# Minibinder design against a YdhG-like domain-containing protein

Target, a YdhG-like domain-containing protein: MATKEPAMRPTGADVEEFLASVPDENRRDDARKVMAIMHEITGEPPAMWGPSIIGFGRYRYRYESGHEGEAPVAGLSPRKPHLVVYLIGDYAKKYASTLARLGPHKLGKSCLYLKRLSDVDESVLRELIERSMRVSRGVGRANA

Starting binder: GRLAEFEALQRRLRTDPAAINDMFDLESEVREDPRELRAFLRIIAEVPGDEVYDALQWLARHEGGSFPGAEEDYREALALNRR

Backbone model:
């Protein structure tokens, strides 16, 4: 009975309308560039996942509690303090040398926090997105 | 601290789905401070409905906290929200 729980899902909301609502021009510009990279690499169109997350593709995962959800293969969220870039995998351990080449960032569980895209090496960011896509295909579904 | 700001956001979340964006922004501002993050999560978790639950679940799953113990704080917030 606990196989389906509330979870953030694609909403059908207009991505361009959401971006227009983001007041900081630099944040909007950086988001658009990352979206183009993610579209190119994943081959997927952007979709809104809830009110502020733009996602590309999807995969299923399972929490330790047994709850299941879906998440984009790659995604982003333009936030006031930073741009969030969502990627699959345990990047802190496996890709430390790649991240060291990226430029300024902070890490979350499955994401990067960037101040400005111009501060990072876009080729390294592309490499990280490509690895996220390969992880999604290799796993098929998240192993909790 | 920032308690009044958290309570104002809580009130907005009860009636305005667009406030989820502000919830994400505020979490991003407080996520590295254990006391502020805990206070934020406890206040926000009181808002009923799937939208806040889904946002908390997303944050816990994909972002987590910046310090030991943050995972437990998110788990407690999710449990409180489901009550």
């Amino acid at each position: 009975m606990a196989t389906k729980e509330p979870a953030m899902r694609p909403t059908g909301a207009d991505v361009e309308e959401f971006l227009a609502s983001v007041p900081d021009e630099n944040r909007r510009d950086d988001a658009r560039k990352v979206m183009a990279i993610m579209h190119e690499i994943t081959g997927e169109p952007p979709a809104m996942w809830g009110p502020s997350i733009i996602g590309f593709g999807r995969y299923r995962y399972r929490y330790e509690s047994g709850h299941e959800g879906e998440a984009p293969v790659a995604g982003l969220s333009p936030r006031k303090p930073h741009l969030v870039v969502y990627l699959i995998g345990d990047y802190a351990k496996k890709y430390a040398s790649t991240l060291a080449r990226l430029g300024p960032h902070k890490l979350g569980k499955s994401c990067l926090y960037l101040k400005r895209l111009s501060d990072v090496d876009e080729s390294v960011l592309r490499e990280l997105i490509e690895r996220s896509m390969r992880v999604s295909r290799g796993v098929g579904r998240a192993n909790a | 601290g920032r308690l009044a700001e958290f309570e104002a956001l809580q009130r907005r979340l009860r009636t305005d789905p667009a406030a989820i964006n502000d919830m994400f922004d505020l979490e991003s501002e407080v996520r590295e401070d254990p006391r502020e993050l805990r206070a934020f999560l406890r206040i926000i978790a009181e808002v009923p409905g799937d939208e806040v639950y889904d946002a908390l679940q997303w944050l816990a799953r994909h972002e987590g906290g910046s310090f030991p113990g943050a995972e437990e704080d998110y788990r407690e917030a999710l449990a409180l929200n489901r009550r």

All structures and binding effects described here come from computer models, and none is an experimental observation.

## The target's Lys106 and Lys109 loop

Round 1 puts methionine in place of the binder's Glu32, a loop residue salt-bridged to target Lys106. All told, the variant is predicted to bind much more weakly. Met32 finds no lasting partner and the binder docks differently, suggesting that the charge pair helps set the pose.

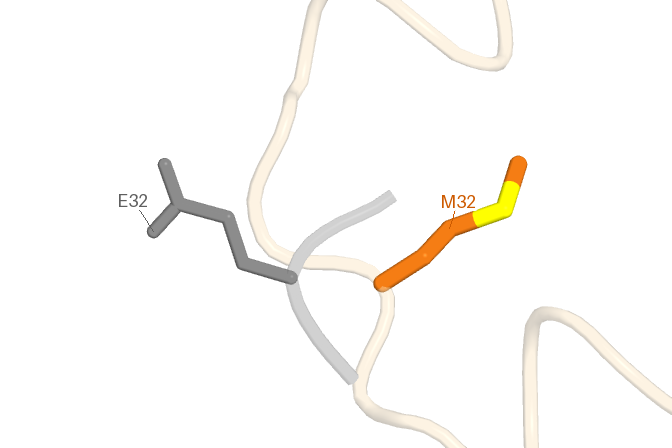
Methionine in place of Glu32, with the old binder overlaid on the new pose, old side chain gray and new orange, and no target residues (otherwise blue) near enough to draw. In every panel, a dashed line is a polar contact in that particular model; the text counts only contacts that most of the models share.

Round 2 tries phenylalanine in place of Ala60 in helix 4, whose backbone hydrogen-bonds to target Lys109. Per the model, this probably boosts affinity, and the variant becomes the parent sequence. The backbone bond persists and the ring adds no target contact, leaving the gain unexplained.

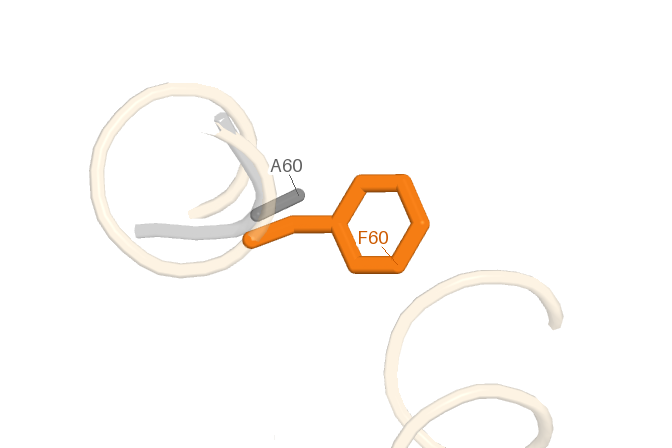
Phenylalanine in place of Ala60, with no target residue near enough to draw.

## Around the target's Arg79 and tyrosines

Round 3 combines leucine in place of Asn21, valine in place of Phe24, and methionine in place of both Phe60 and Arg61. On the target, Asn21 touches Pro51, Phe24 touches Ile53 and Arg79, Phe60 bonds to Lys109, and Arg61 grazes Tyr61, Tyr63 and Lys109. The modelled interface is plausibly far less stable. Leu21 moves to target Phe18 and Ser52, Val24 misses Ile53, and Met61 meets Tyr63. Binder Ser28 also loses its hydrogen bonds to target Arg79 and His82, which may contribute.

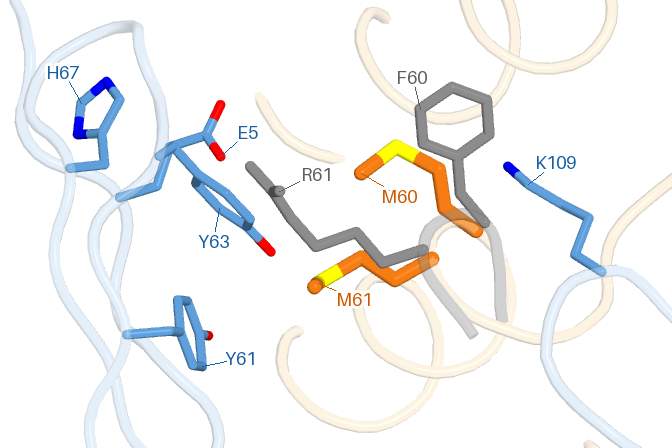
Methionine in place of Phe60 and Arg61, with target Tyr61, Tyr63 and Lys109.

Round 4 tests tyrosine alone in place of the lightly engaged Arg61. All told, predicted binding is about the same, and the parent sequence stays. The new ring rests on target Tyr63, apparently an even trade.

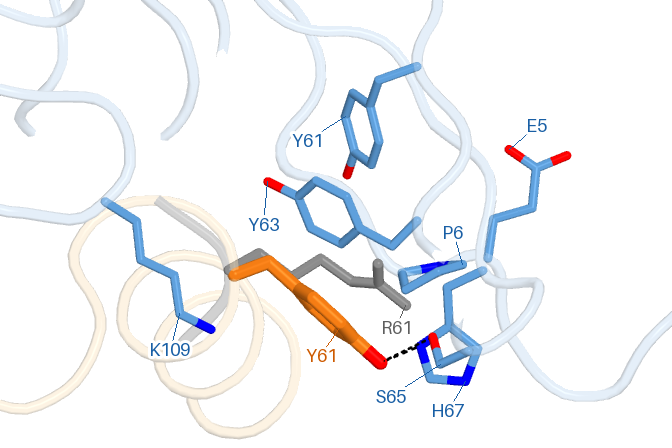
Tyrosine in place of Arg61, with target Tyr61, Tyr63 and Lys109.

Round 5 puts asparagine in place of helix 4's Glu63, which salt-bridges target Arg79, hydrogen-bonds to Tyr86 and Tyr113, and lies against Cys111. Per the model, this probably lowers affinity. Asn63 keeps both tyrosine bonds but loses the salt bridge, and Ser28 again loses its bonds. Although binder Asp25 now pairs with Arg79, the site seems to prefer an acid at 63.

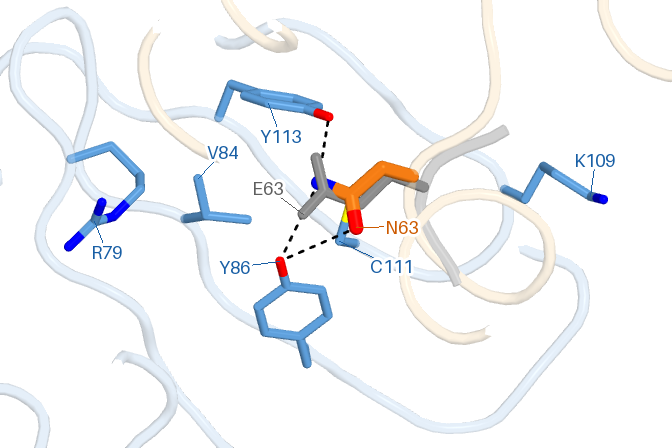
Asparagine in place of Glu63, with target Arg79, Tyr86, Cys111 and Tyr113.

Round 6 brings serine in place of Ala55, glutamate in place of Leu59, and tryptophan in place of Gly64. The originals only brush target Met8, Arg79 and Lys109, respectively. The computed interface is plausibly much less stable. Ser55 and Glu59 remain peripheral, while Trp64 leans on Lys109 and binder Glu63 loses its backbone bond there. Replacing the flexible glycine may strain the loop, though any of the three could be responsible.

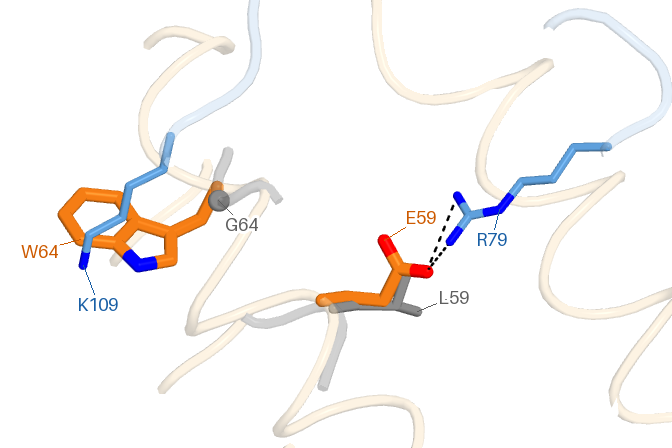
Glutamate in place of Leu59 and tryptophan in place of Gly64, with target Arg79 and Lys109.

## Helices 2 and 4 across the interface

Round 7 uses tyrosine in place of Glu27, aspartate in place of Glu32, and alanine in place of Asp54. Glu27 skims target Arg79, Glu32 pairs with Lys106, and Asp54 touches Pro6 and bonds to Ala7's backbone. All told, the variant is predicted to bind more strongly, and all three mutations enter the parent sequence. Tyr27 lightly meets target Arg79 and Tyr113, Asp32 preserves the salt bridge, and Ala54 keeps the packing without the hydrogen bond. This round cannot apportion the credit.

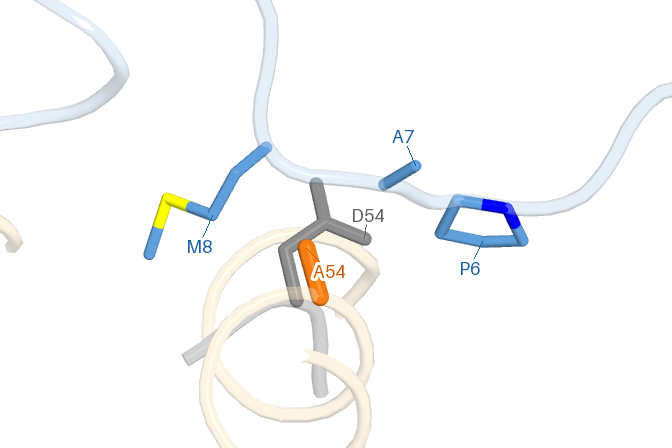
Alanine in place of Asp54, with target Pro6, Ala7 and Met8.

Round 8 tries tryptophan in place of Phe24, glutamate in place of Asp32, and methionine in place of Glu63. Phe24 lies against target Met8, Ile53 and Arg79, while the acids pair with Lys106 and Arg79. Per the model, affinity probably falls sharply. No reliable docking emerges, so new contacts cannot be read. Removing Glu63's polar bonds is a likely contributor, and tryptophan may also crowd the site.

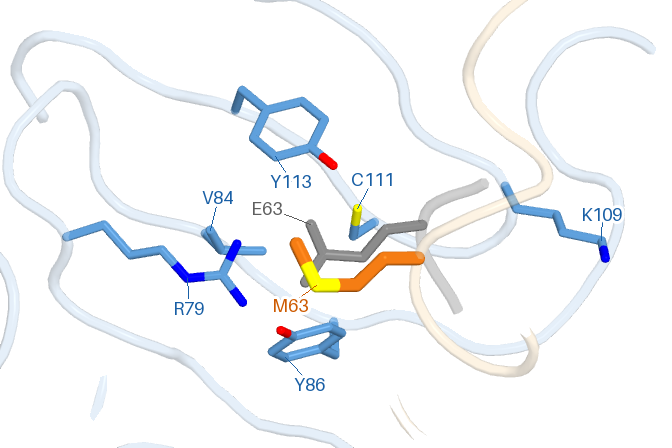
Methionine in place of Glu63, overlaid on the parent's pose, with target Arg79, Tyr86 and Tyr113.

Round 9 introduces serine in place of Glu29, threonine in place of Ala54, leucine in place of Trp58, and tryptophan in place of Phe60. Glu29 grazes target Lys80 and Pro81, Ala54 touches Pro6 and Ala7, and Phe60 bonds to Lys109. Trp58 nestles among target Met8, Ile53, Pro72 and Tyr86, hydrogen-bonding to the last. The predicted interface is plausibly far less stable, and the binder's placement is uncertain. Leucine lacks tryptophan's broad ring and hydrogen-bond donor, making it a suspect among the four.

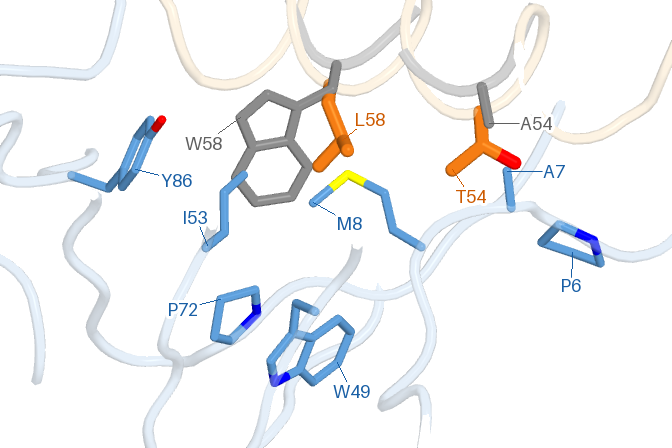
Leucine in place of Trp58 and threonine in place of Ala54, with target Pro6, Met8, Ile53, Pro72 and Tyr86.

## Helix 2 and its surroundings

Round 10 puts serine in place of Gly1, methionine in place of Phe24, isoleucine in place of Val30, and histidine in place of Phe67. Only Phe24 steadily touches the target, at Met8, Ile53 and Arg79. All told, predicted binding is stronger, and all four join the parent sequence. Met24 retains only Arg79 and the other three stay off the interface, while binder Ser28 and Glu29 gain packing on target Arg79 and Pro81, respectively. Helix 2 may sit better, but no single mutation can be credited.

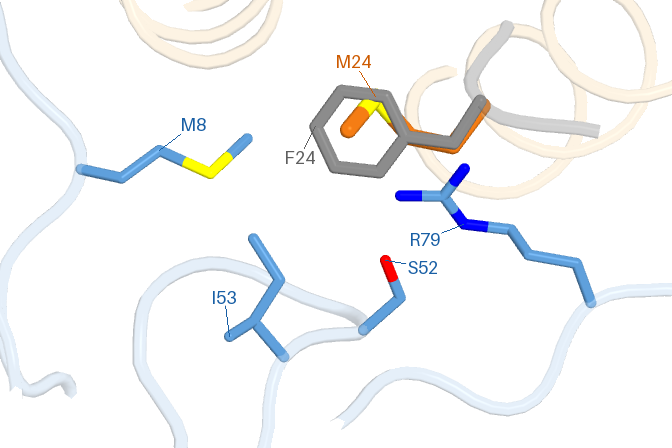
Methionine in place of Phe24, with target Met8, Ser52, Ile53 and Arg79.

Round 11 restores glutamate in place of Tyr27, which brushes target Arg79 and Tyr113. Per the model, this probably lowers affinity. Glu27 makes no lasting contact, and neighboring Ser28 stops packing against target Arg79 and Pro81. The tyrosine may help seat helix 2, and plausibly contributed in round 7.

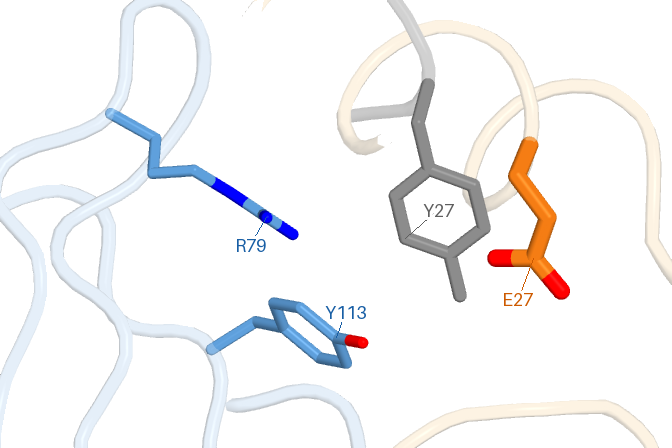
Glutamate in place of Tyr27, with target Arg79 and Tyr113.

## Helix 4 and the target's N-terminal segment

Round 12 combines glutamate in place of Asp50, alanine in place of Tyr53, aspartate in place of Ala54, and phenylalanine in place of Trp58. The first three touch target Pro6, Tyr53 also hydrogen-bonds to Glu5, and Trp58 fills its pocket beside Tyr86. The modelled interface is plausibly much less stable. Glu50 leaves Pro6, Ala53 loses Glu5, and Phe58 loses Pro72 and the Tyr86 hydrogen bond. These losses seem to outweigh Asp54's new salt bridge to target Arg9.

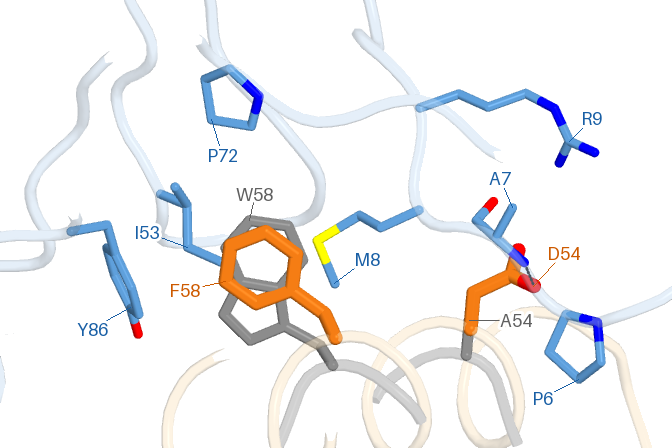
Aspartate in place of Ala54 and phenylalanine in place of Trp58, with target Ala7, Arg9, Pro72 and Tyr86.

Round 13 tries asparagine in place of Tyr53, isoleucine in place of Phe60, tyrosine in place of Arg61, and aspartate in place of Glu71. On the target, Tyr53 holds Glu5 and Pro6, Phe60 bonds to Lys109, and Arg61 now hydrogen-bonds to Tyr59 and Tyr61; Glu71 has no steady partner. All told, the variant is predicted to bind far more weakly. The pose shifts, those hydrogen bonds vanish, and Asp71 pairs with Lys109. Tyrosine at 61 was neutral in an earlier parent, so positions 53 and 60 are likelier causes.

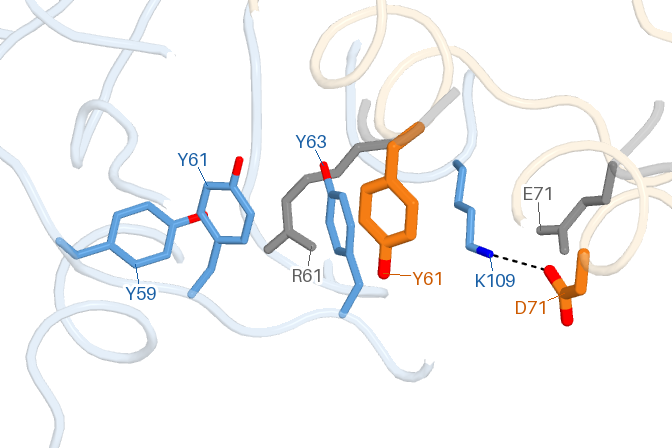
Tyrosine in place of Arg61 and aspartate in place of Glu71, with target Tyr59, Tyr61, Tyr63 and Lys109.

Round 14 puts leucine in place of both Met24 and Phe60, and aspartate in place of Ala54. These positions contact target Arg79, Lys109, and Pro6 with Ala7, respectively. Per the model, affinity probably drops. Both leucines keep the old contacts, but Asp54 only skims target Ala7 and Met8, and binder Asp50 and Tyr53 lose their Pro6 contact and Glu5 bond. A looser hold on this segment may be the cause.

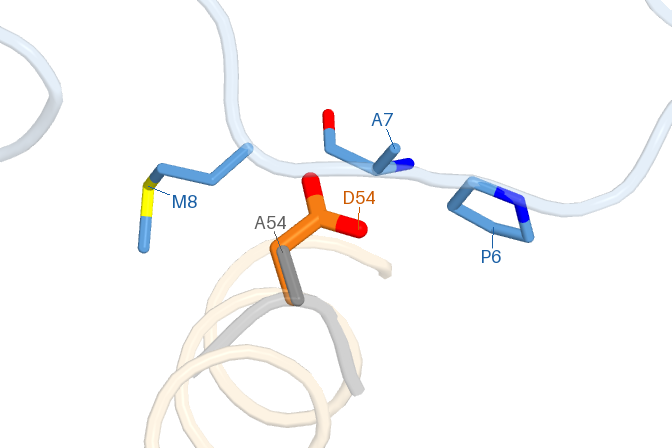
Aspartate in place of Ala54, with target Pro6, Ala7 and Met8.

Round 15 brings tryptophan in place of both Asp50 and Arg61, methionine in place of Tyr53, and phenylalanine in place of Ala55. The originals meet target Pro6, the Tyr59 and Tyr61 pair, Glu5 with Pro6, and, faintly, Met8. The computed interface is plausibly far less stable. Trp50 spreads over target Lys4 to Pro6, Phe55 reaches Gly50 and Pro51, and Trp61 meets Tyr63. The added packing apparently cannot offset hydrogen bonds lost at binder positions 25, 28, 53 and 61.

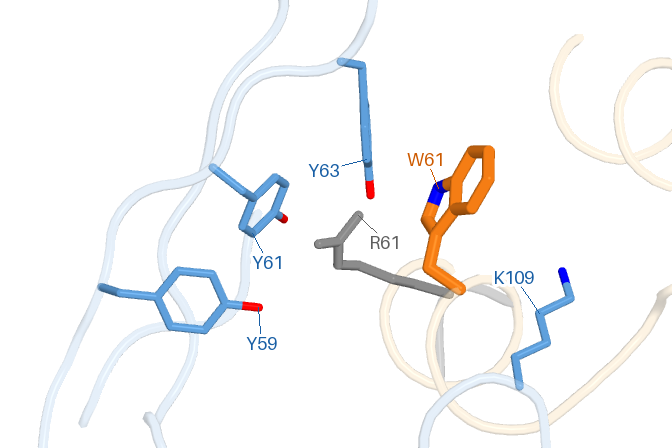
Tryptophan in place of Arg61, with target Tyr59, Tyr61, Tyr63 and Lys109.

## The target's Arg79 to His82 stretch

Round 16 tests tyrosine in place of Ser28, which hydrogen-bonds to target Arg79 and His82 and touches Pro81. All told, predicted binding is weaker. Tyr28 lies against target His82 and Tyr113 without either bond, and binder Asp32 loses its Lys106 salt bridge. The ring is probably too large for this spot.

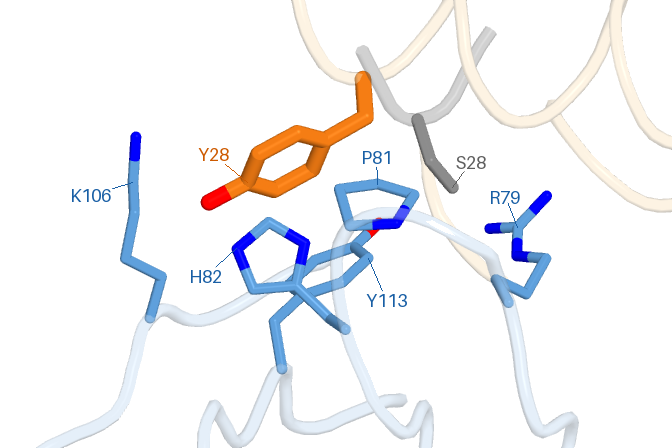
Tyrosine in place of Ser28, with target Arg79, Pro81, His82, Lys106 and Tyr113.

## The interface as a whole

The best design comes from round 10 and carries the mutations of rounds 2, 7 and 10. It docks confidently in the model and is predicted to bind far more strongly than the starting binder.

Final binder: SRLAEFEALQRRLRTDPAAINDMMDLYSEIRDDPRELRAFLRIIAEVPGDEVYAALQWLFRHEGGSHPGAEEDYREALALNRR

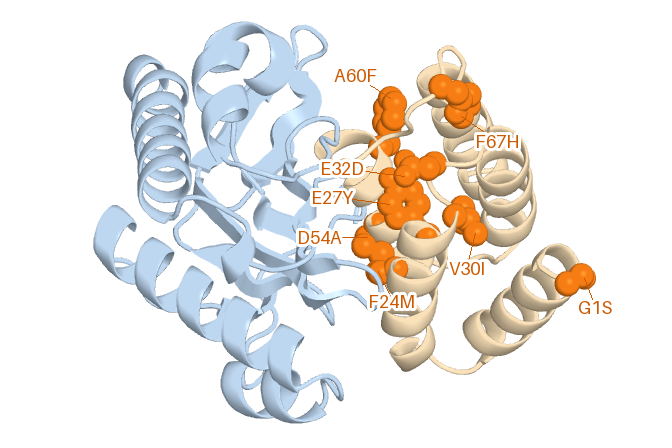
The final complex, with the target pale blue, the binder pale orange, and side chains that differ from the start as orange spheres.

The predictions favor an acid at binder position 32 for target Lys106, glutamate at 63 for Arg79, Tyr86 and Tyr113, and a small serine at 28 for Arg79 and His82. Single mutations support each choice. They also favor phenylalanine over alanine at 60 and tyrosine over glutamate at 27, despite little direct side-chain contact.

Combined mutations suggest, less firmly, keeping Trp58 in the target's Met8, Ile53, Pro72 and Tyr86 pocket, and Tyr53 and Ala54 along its N-terminal segment. Binder position 61 tolerates arginine or, in an earlier parent, tyrosine. The models argue against neutralizing the acids at 32 and 63, enlarging Ser28, or trading established hydrogen bonds for hydrophobic bulk.